Minibinder variants against an Asp/Glu/hydantoin racemase family protein

Target, an Asp/Glu/hydantoin racemase family protein: MRLLLINPNTNAGTTSMMRGIAQATASAGTVIDAMSAPYGVPLITNEEALAQSAKAVQALTGAITTAPPDGVIIAAFGDPGLAALRLRLSCPVTGIAEAGMAEAGAGRRPFAVVTTTPDLVSSITGLARAYGHEKTFRGVALTKGDVHAIMADHATLVEALAEACAEAIETMGAQALVIGGGPLGQAAQSLNLRFSVPVIAPIPAAVRLAQKRVSRGH

Starting binder: MSNYLTPEERKIFNELFDASDKIADYLKEHGTKKEYEEHLEFMRGLAKRLERIAKRLAERRAA

In silico complex, binder last:
Amino acid sequence: MRLLLINPNTNAGTTSMMRGIAQATASAGTVIDAMSAPYGVPLITNEEALAQSAKAVQALTGAITTAPPDGVIIAAFGDPGLAALRLRLSCPVTGIAEAGMAEAGAGRRPFAVVTTTPDLVSSITGLARAYGHEKTFRGVALTKGDVHAIMADHATLVEALAEACAEAIETMGAQALVIGGGPLGQAAQSLNLRFSVPVIAPIPAAVRLAQKRVSRGH
Amino acid sequence: MSNYLTPEERKIFNELFDASDKIADYLKEHGTKKEYEEHLEFMRGLAKRLERIAKRLAERRAA
């Protein structure tokens, strides 16, 4: 099968990185193609940027239907354009926030989202409700410090995420965690080694869900 | 869960999405920043409403 990963931001390096993570997770015989939004911002940190990215994703419908994939993955933790593409396309469309929350909340397990972007907390909370996790969603745990400073250094990022993970477990009662960002998911493997609860990387979760949806004969 | 429309329903819904996209493109070039951002929020709300309608239609067909 062929899955198309859409990066809703304009950063081509991030698109390449997320494609690599997705391809490494994909089952044998699954090919991951990727594309970036043609306009917007290189890093989505607020609701205005998220809304613009949703428009950019929705506008890609024509390009997608020219070479139709078996499924689409929206690779930003806000699932911008998911509802629109799901209506406009005939193939399954999967969001990484949708998939990450579904895995974390499996078995009615309390879960939290860990992220770097305080201005997106309201949007993430709204998604958890819209996806039916109101009873199991414990909230969003934020890293401390400026998002751009944290994102500039991988080791700084991992330690900031680890502190937010510990807080979510200890003060929010989370029994599973979702890393609330596609590029942030590289930290999830090392964070899983440090914590007794699952730390869900959203892109691998979306690949698993998208493959399942395609294989069900959609 | 996958939510999809019949080909006929998808054509009707796509006409509405296409019109809304044209308005967004017009406001991006000729409108104020506030007008553009308010329309993007309208587009997000429209997509959510249409998704609820599509689910109801699909459930009725499955009954």

All structures and binding outcomes described here were predicted by computation, and none was measured experimentally.

Design 1. The mutation Glu37Pro replaced a glutamate in helix 2 of the binder that lay near the like charge of target Glu48. The design came out far behind the starting binder in the prediction, so the latter remained the reference, the best design so far. No reliable bound structure was obtained. Proline lacks a backbone amide hydrogen and probably disturbed the helix, outweighing any relief of repulsion.

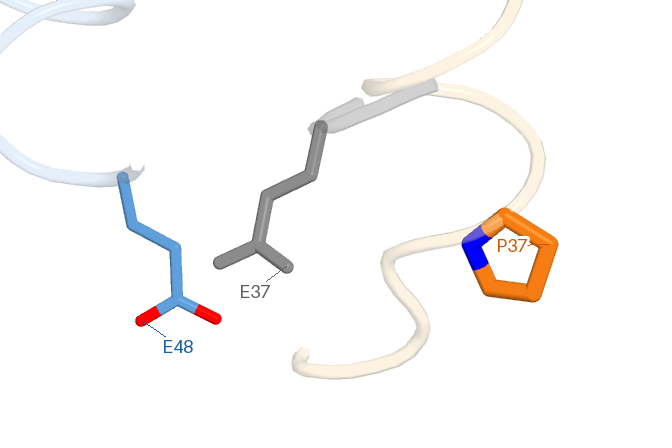
Glu37Pro overlaid on the reference pose near target Glu48, with the old side chain in gray, the new one in orange and target residues in blue. The close-ups each come from a single predicted structure, whose polar contacts are dashed; the text goes by what most predictions agree on, which may be fewer bonds.

Design 2. Glu37Phe replaced the same glutamate beside target Glu48, and Arg44Asn changed a helix 2 residue with no persistent target contact. The pair was predicted to improve binding greatly, and this design became the reference. Phe37 rested against target Glu48 while Asn44 stayed free, although binder Asp21 lost its salt bridge to target Arg88 and binder Met43 left target Lys55. Exchanging repulsion for packing plausibly explained the gain, but neither mutation was tested alone.

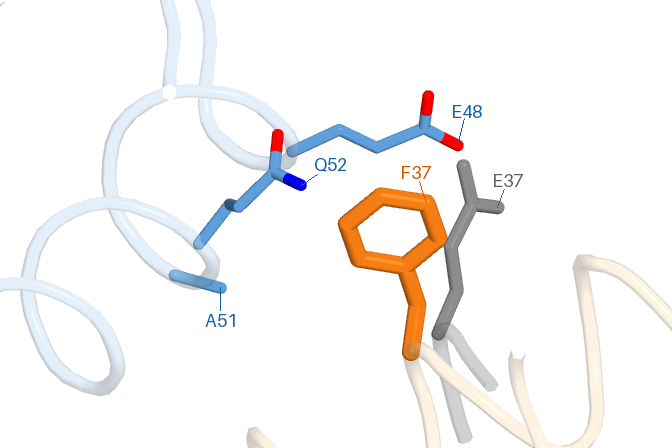
Glu37Phe with target Glu48, Ala51 and Gln52.

Design 3. Arg10Tyr, Tyr36Ser, Glu41His and Ala47Ile were combined. In the reference, Arg10 in helix 1 touched target Arg88 and Ser90; in helix 2, Tyr36 touched target Lys55, Ala47 met target Ala83 and Ala84, and Glu41 had no stable partner. Predicted binding was severely impaired, and the reference was retained. The binder could not be placed with confidence, so contacts offered no explanation, though crowding at position 47 was one possibility.

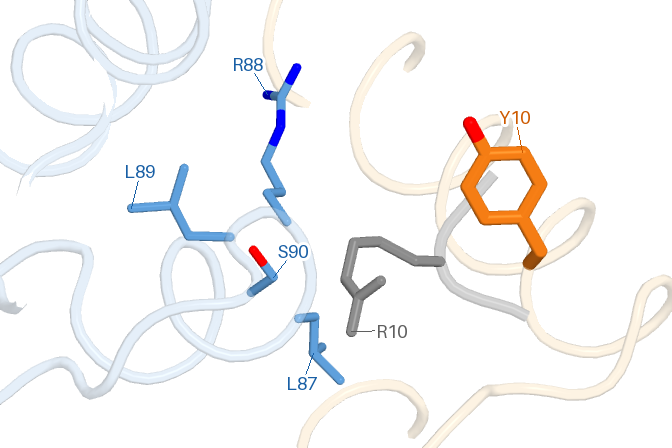
Arg10Tyr overlaid on the reference pose, with target Leu87, Arg88, Leu89 and Ser90.

Design 4. Leu5Lys altered a residue in the binder's N-terminal loop that lay against target Leu87. This design came out ahead in the prediction and replaced the reference. Lys5 packed against target Arg86 and Leu87 and formed hydrogen bonds to the backbone of Arg86 and Leu89. Its amino group probably suited the carbonyls exposed where that target helix ended, offsetting the loss of the salt bridge between binder Asp21 and target Lys55.

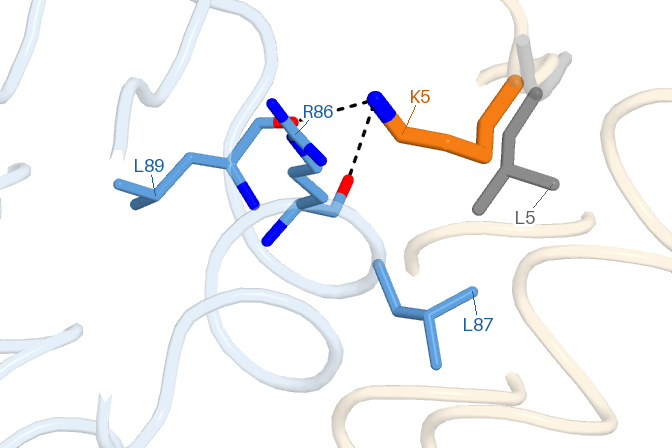
Leu5Lys with target Arg86, Leu87 and Leu89.

Design 5. The mutations were Lys5Thr, Asp18Glu, Gly45Arg and Lys48Val. Lys5 had engaged target Arg86, Leu87 and Leu89, Asp18 had formed a salt bridge with target Arg88, Lys48 had grazed target Ala83, and Gly45 had made no lasting contact. Together they were predicted to improve binding, and all were carried into the new reference. Thr5 kept only the Leu87 contact, Glu18 and Val48 just brushed target Arg88 and Ala83, respectively, and Arg45 stayed free. Binder Asp21 regained its salt bridge to target Lys55 but lost a hydrogen bond to target Gln58. These contacts did not readily explain the gain; replacing the flexible glycine may have stabilized helix 2.

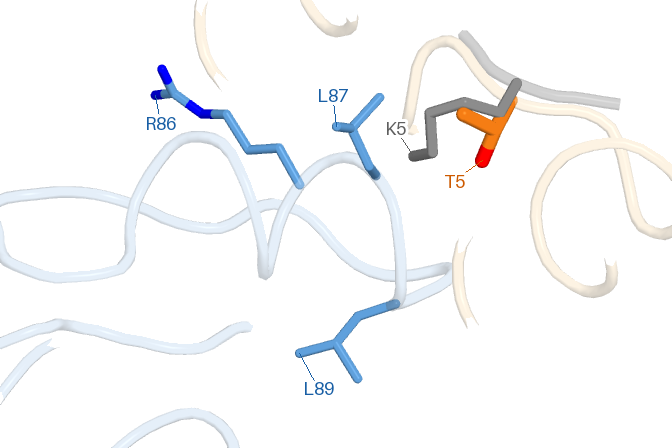
Lys5Thr with target Arg86, Leu87 and Leu89.

Design 6. Asp25Ile, Phe37Arg, Leu40Phe and Leu50Thr were introduced together. Asp25 had paired with target Lys55, while Phe37 had touched target Glu48, Leu40 target Ala51 and Lys55, and Leu50 target Leu87. The prediction put this design far behind the reference. Ile25 had no stable partner, whereas the other new residues kept their predecessors' contacts and Phe40 added target Gln52. The salt bridge from binder Lys33 to target Glu48 also disappeared. Lost charge pairing and a more polar neighbour for target Leu87 may both have contributed.

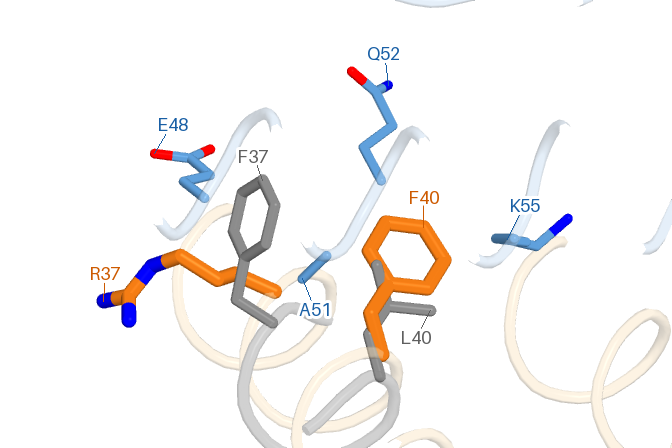
Leu40Phe and Phe37Arg with target Glu48, Ala51, Gln52 and Lys55.

Design 7. Arg10Gly and Phe13His changed helix 1, where Arg10 lay along target Arg88, Leu89 and Ser90, and Phe13 against target Leu87. They were predicted to impair binding strongly and were not kept. Gly10 only skimmed target Leu87, while His13 packed against it and hydrogen-bonded to its backbone. Binder Asn14 lost its bond to the backbone of target Arg88. The new bond probably could not compensate for removing a long side chain from the interface and placing glycine in a helix.

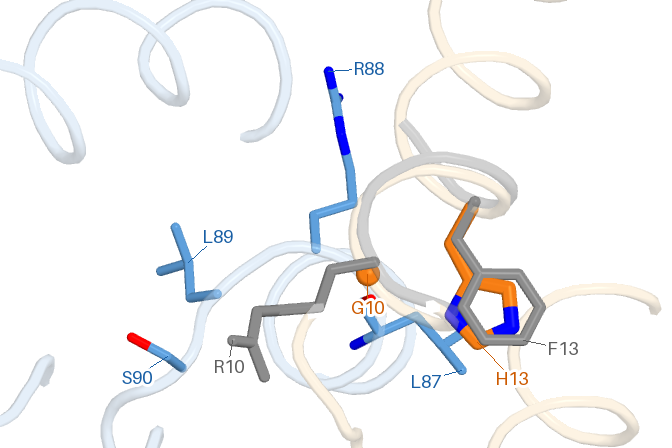
Arg10Gly and Phe13His with target Leu87, Arg88, Leu89 and Ser90.

Design 8. Ser2Leu enlarged a residue in the binder's N-terminal loop that touched target Pro92. Predicted binding was essentially unchanged, and the reference stood. Leu2 reached target Arg213 as well as Pro92, but extra contact so near a probably mobile chain end appeared to be worth little.

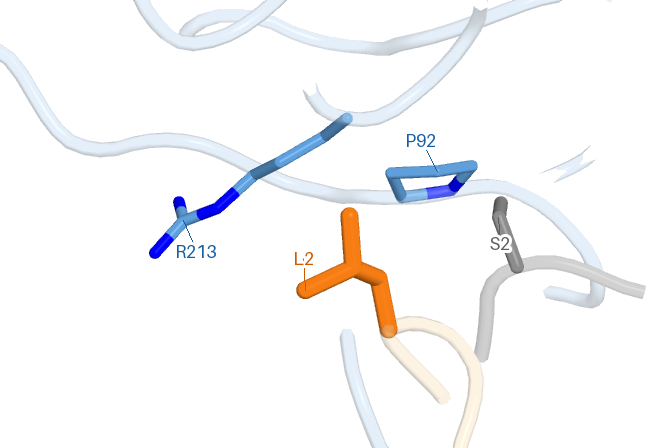
Ser2Leu with target Pro92 and Arg213, the reference binder overlaid on the new pose.

Design 9. Asn14Asp was paired with Ala47Leu. Asn14 had lain against target Arg88 and hydrogen-bonded to both its side chain and backbone, and Ala47 had faced target Ala83 and Ala84. The design fell far behind the reference in the prediction. Asp14 held Arg88 through a salt bridge alone, and Leu47 touched target Ala84 and Leu87. Binder Phe17 exchanged target Leu87 for Gln58, and binder Thr5 gained a bond to the Leu87 backbone. Aspartate's inability to donate a side-chain hydrogen bond, or displacement of Phe17 by the larger leucine, could have been responsible.

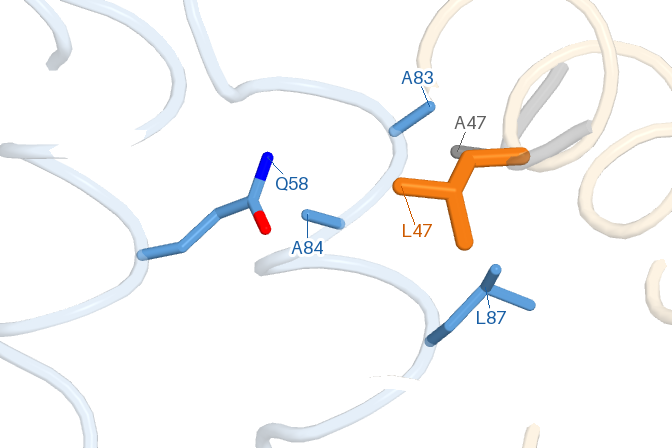
Ala47Leu with target Gln58, Ala83, Ala84 and Leu87.

Design 10. This design carried Ser2His, Phe17Met, Ala47Ser and Leu50Ile. On the target, Ser2 had contacted Pro92; Phe17 had spanned Ala84, Leu87 and Arg88; Ala47 had met Ala83 and Ala84; and Leu50 had touched Leu87. A large impairment of binding was predicted, leaving the reference in place. Met17 retained only Arg88, Ser47 and Ile50 kept the earlier partners, and His2 added target Arg213. Binder Asn3 left target Ser90, and binder Asn14 lost its bond to the Arg88 backbone. Loss of the aromatic ring over the target's nonpolar patch was a likely contributor, although it was not isolated.

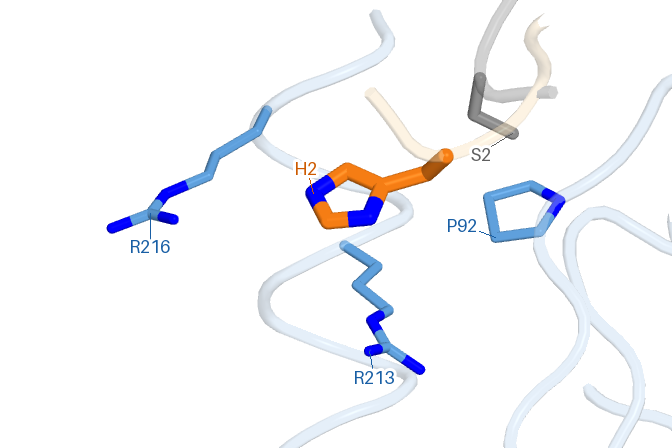
Ser2His with target Pro92, Arg213 and Arg216, the reference binder overlaid on the new pose.

Design 11. Asp21Tyr and Leu40Gln both changed neighbours of target Lys55: Asp21 had formed a salt bridge with it, and Leu40 had packed against it and target Ala51. In the prediction, the design came out far behind the reference. No dependable pose emerged from which to read new contacts. The mutations may have deprived the lysine of both a countercharge for its tip and nonpolar cover for its stem.

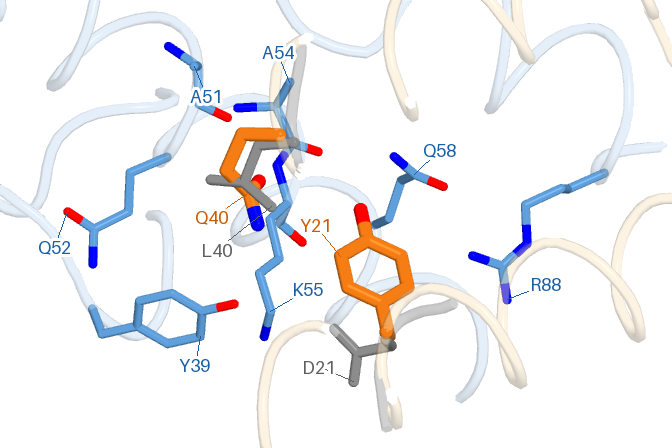
Asp21Tyr and Leu40Gln overlaid on the reference pose, with target residues including Ala51, Lys55, Gln58 and Arg88.

Design 12. Asn3Leu, Thr5Ile, Phe17Leu and Lys28Thr were applied. Asn3 had touched target Ser90, Thr5 target Leu87, and Phe17 target Ala84, Leu87 and Arg88, while Lys28 had scarcely reached target Gln52. The set was predicted to impair binding greatly and was dropped. Leu3 and Thr28 made no persistent contact, and Ile5 and Leu17 touched only Leu87. Binder Ser2 left target Pro92, and binder Arg10 left target Arg88 and Leu89. Binder Asn14 gained a bond to the Leu87 backbone, but binder Glu41 approached the like charge of target Glu47. Reduced packing along the target's Arg88 to Pro92 stretch probably contributed.

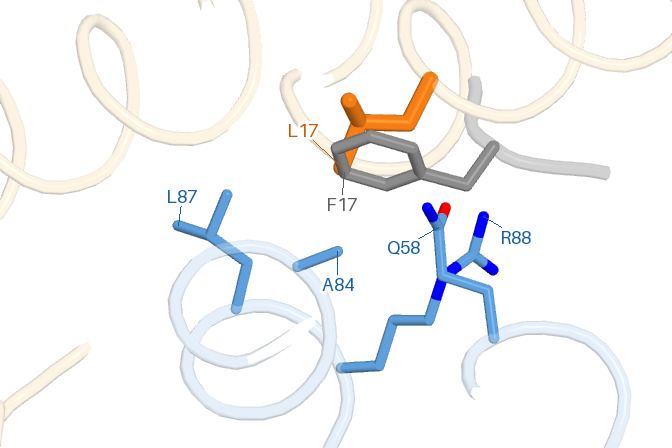
Phe17Leu with target Gln58, Ala84, Leu87 and Arg88.

Design 13. Ser2Glu, Asn3Asp, Phe13Gln and Lys28Arg replaced residues that had contacted target Pro92, Ser90, Leu87 and, marginally, Gln52, respectively. This combination ended far behind the reference in the prediction. Its placement on the target was too uncertain to assign contacts. One possible cause was that polar glutamine covered target Leu87 less well than phenylalanine had.

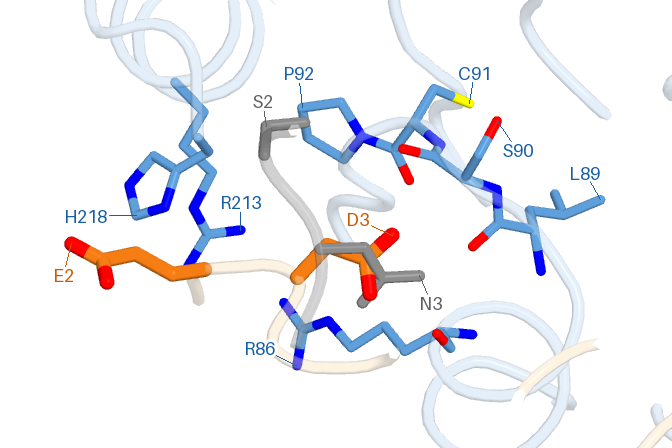
Asn3Asp and Ser2Glu overlaid on the reference pose, with target residues including Ser90, Pro92 and Arg213.

Design 14. Phe37Arg and Leu40Asp put charges into helix 2, where Phe37 had rested on target Glu48 and Leu40 on target Ala51 and Lys55. Modelled binding was greatly impaired, and the reference was kept. Arg37 and Asp40 made only glancing contact with Glu48 and Lys55, respectively, despite their complementary charges. Binder Ala24 and Asp25 lost hold of target Lys55, as did binder Lys33 of target Glu48, although binder Asn44 gained a hydrogen bond to the backbone of target Ala51. This part of the binder seemed to need nonpolar packing, which may also have supported the surrounding salt bridges.

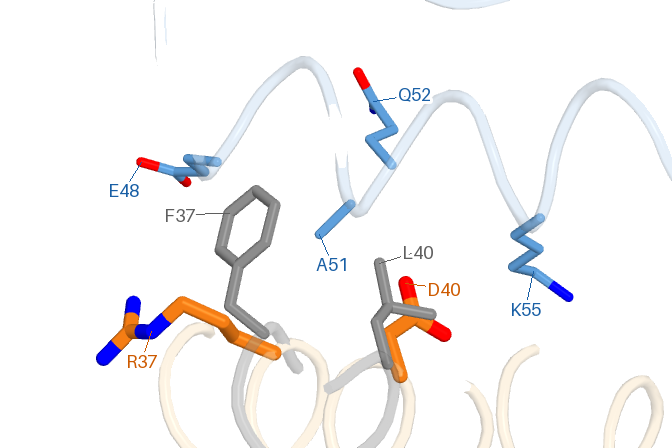
Leu40Asp and Phe37Arg with target Glu48, Ala51, Gln52 and Lys55.

Design 15. Glu41Met changed a helix 2 residue that had no consistent partner on the target. The design came out about level with the reference in the prediction and was not adopted. Met41 lay against target Glu47, Glu48 and Ala51. Packing on this largely acidic surface may have gained too little to repay the cost of ordering a flexible side chain.

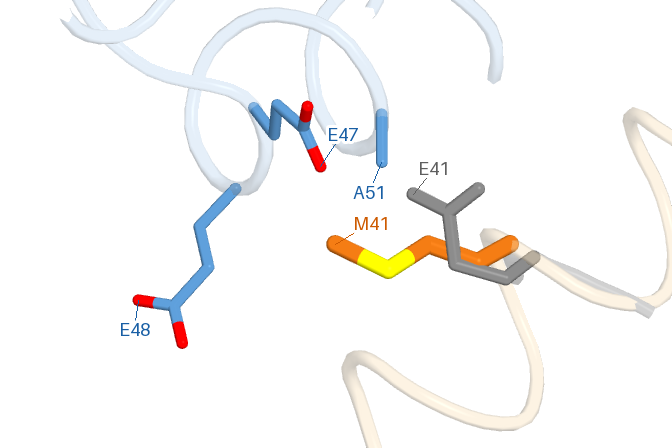
Glu41Met with target Glu47, Glu48 and Ala51.

Design 16. Ser2Glu was made alone, at the binder loop position beside target Pro92. It had no appreciable effect on predicted binding, and the reference remained. Glu2 packed against target Arg213 and formed a salt bridge with target Arg216, in place of the Pro92 contact. The ion pair was probably too exposed to water to add much. The result also suggested that this mutation alone did not account for design 13.

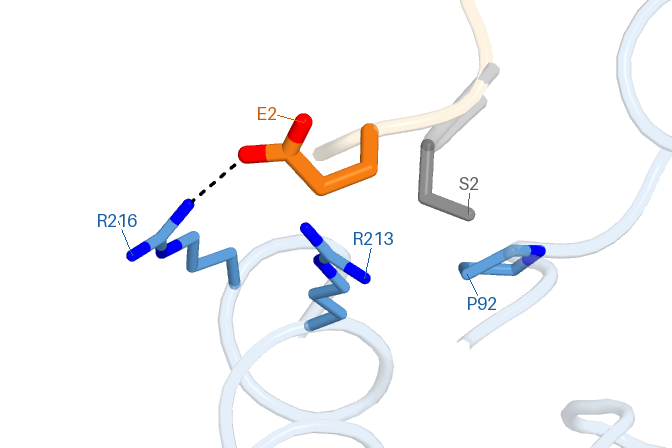
Ser2Glu with target Pro92, Arg213 and Arg216, the reference binder overlaid on the new pose.

Design 5 was the best overall and came out far ahead of the starting binder in the prediction, with a confidently modelled interface. It differed from the start by Leu5Thr, Asp18Glu, Glu37Phe, Arg44Asn, Gly45Arg and Lys48Val.

Final binder: MSNYTTPEERKIFNELFEASDKIADYLKEHGTKKEYFEHLEFMNRLAVRLERIAKRLAERRAA

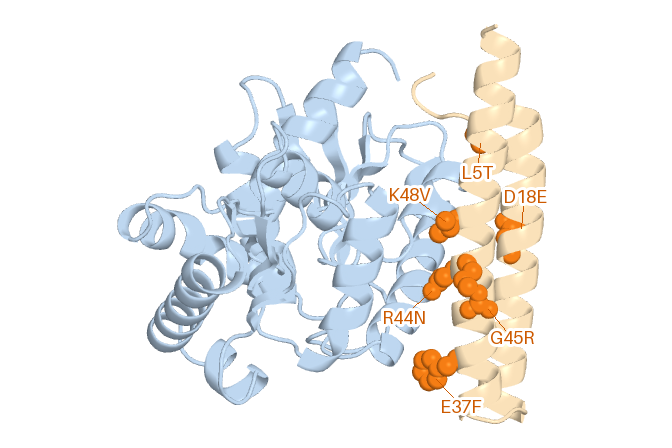
The whole final complex, with the target in pale blue, the binder in pale orange and side chains that differ from the start as orange spheres.

The predictions favored a binder that covered two regions of the target, although most positional preferences were inferred from combined mutations. Around target Ala83 to Ser90, they favored aromatic Phe13 and Phe17 and nonpolar Leu50 on the binder, with a small Ala47, a long Arg10 and a hydrogen-bond donor at Asn14. Along target Glu48 to Lys55, they favored nonpolar binder residues Phe37 and Leu40, flanked by salt bridges from Asp21 and Asp25 to target Lys55 and from Lys33 to target Glu48. At binder position 5, lysine was preferred to leucine and threonine was compatible with the best design, whereas added contacts at positions 2 and 41 made little difference. The predictions argued against proline at binder position 37, and against combinations that put glycine at 10, enlarged Ala47, removed the aromatic rings or traded nonpolar packing for charge, even where that charge complemented the target.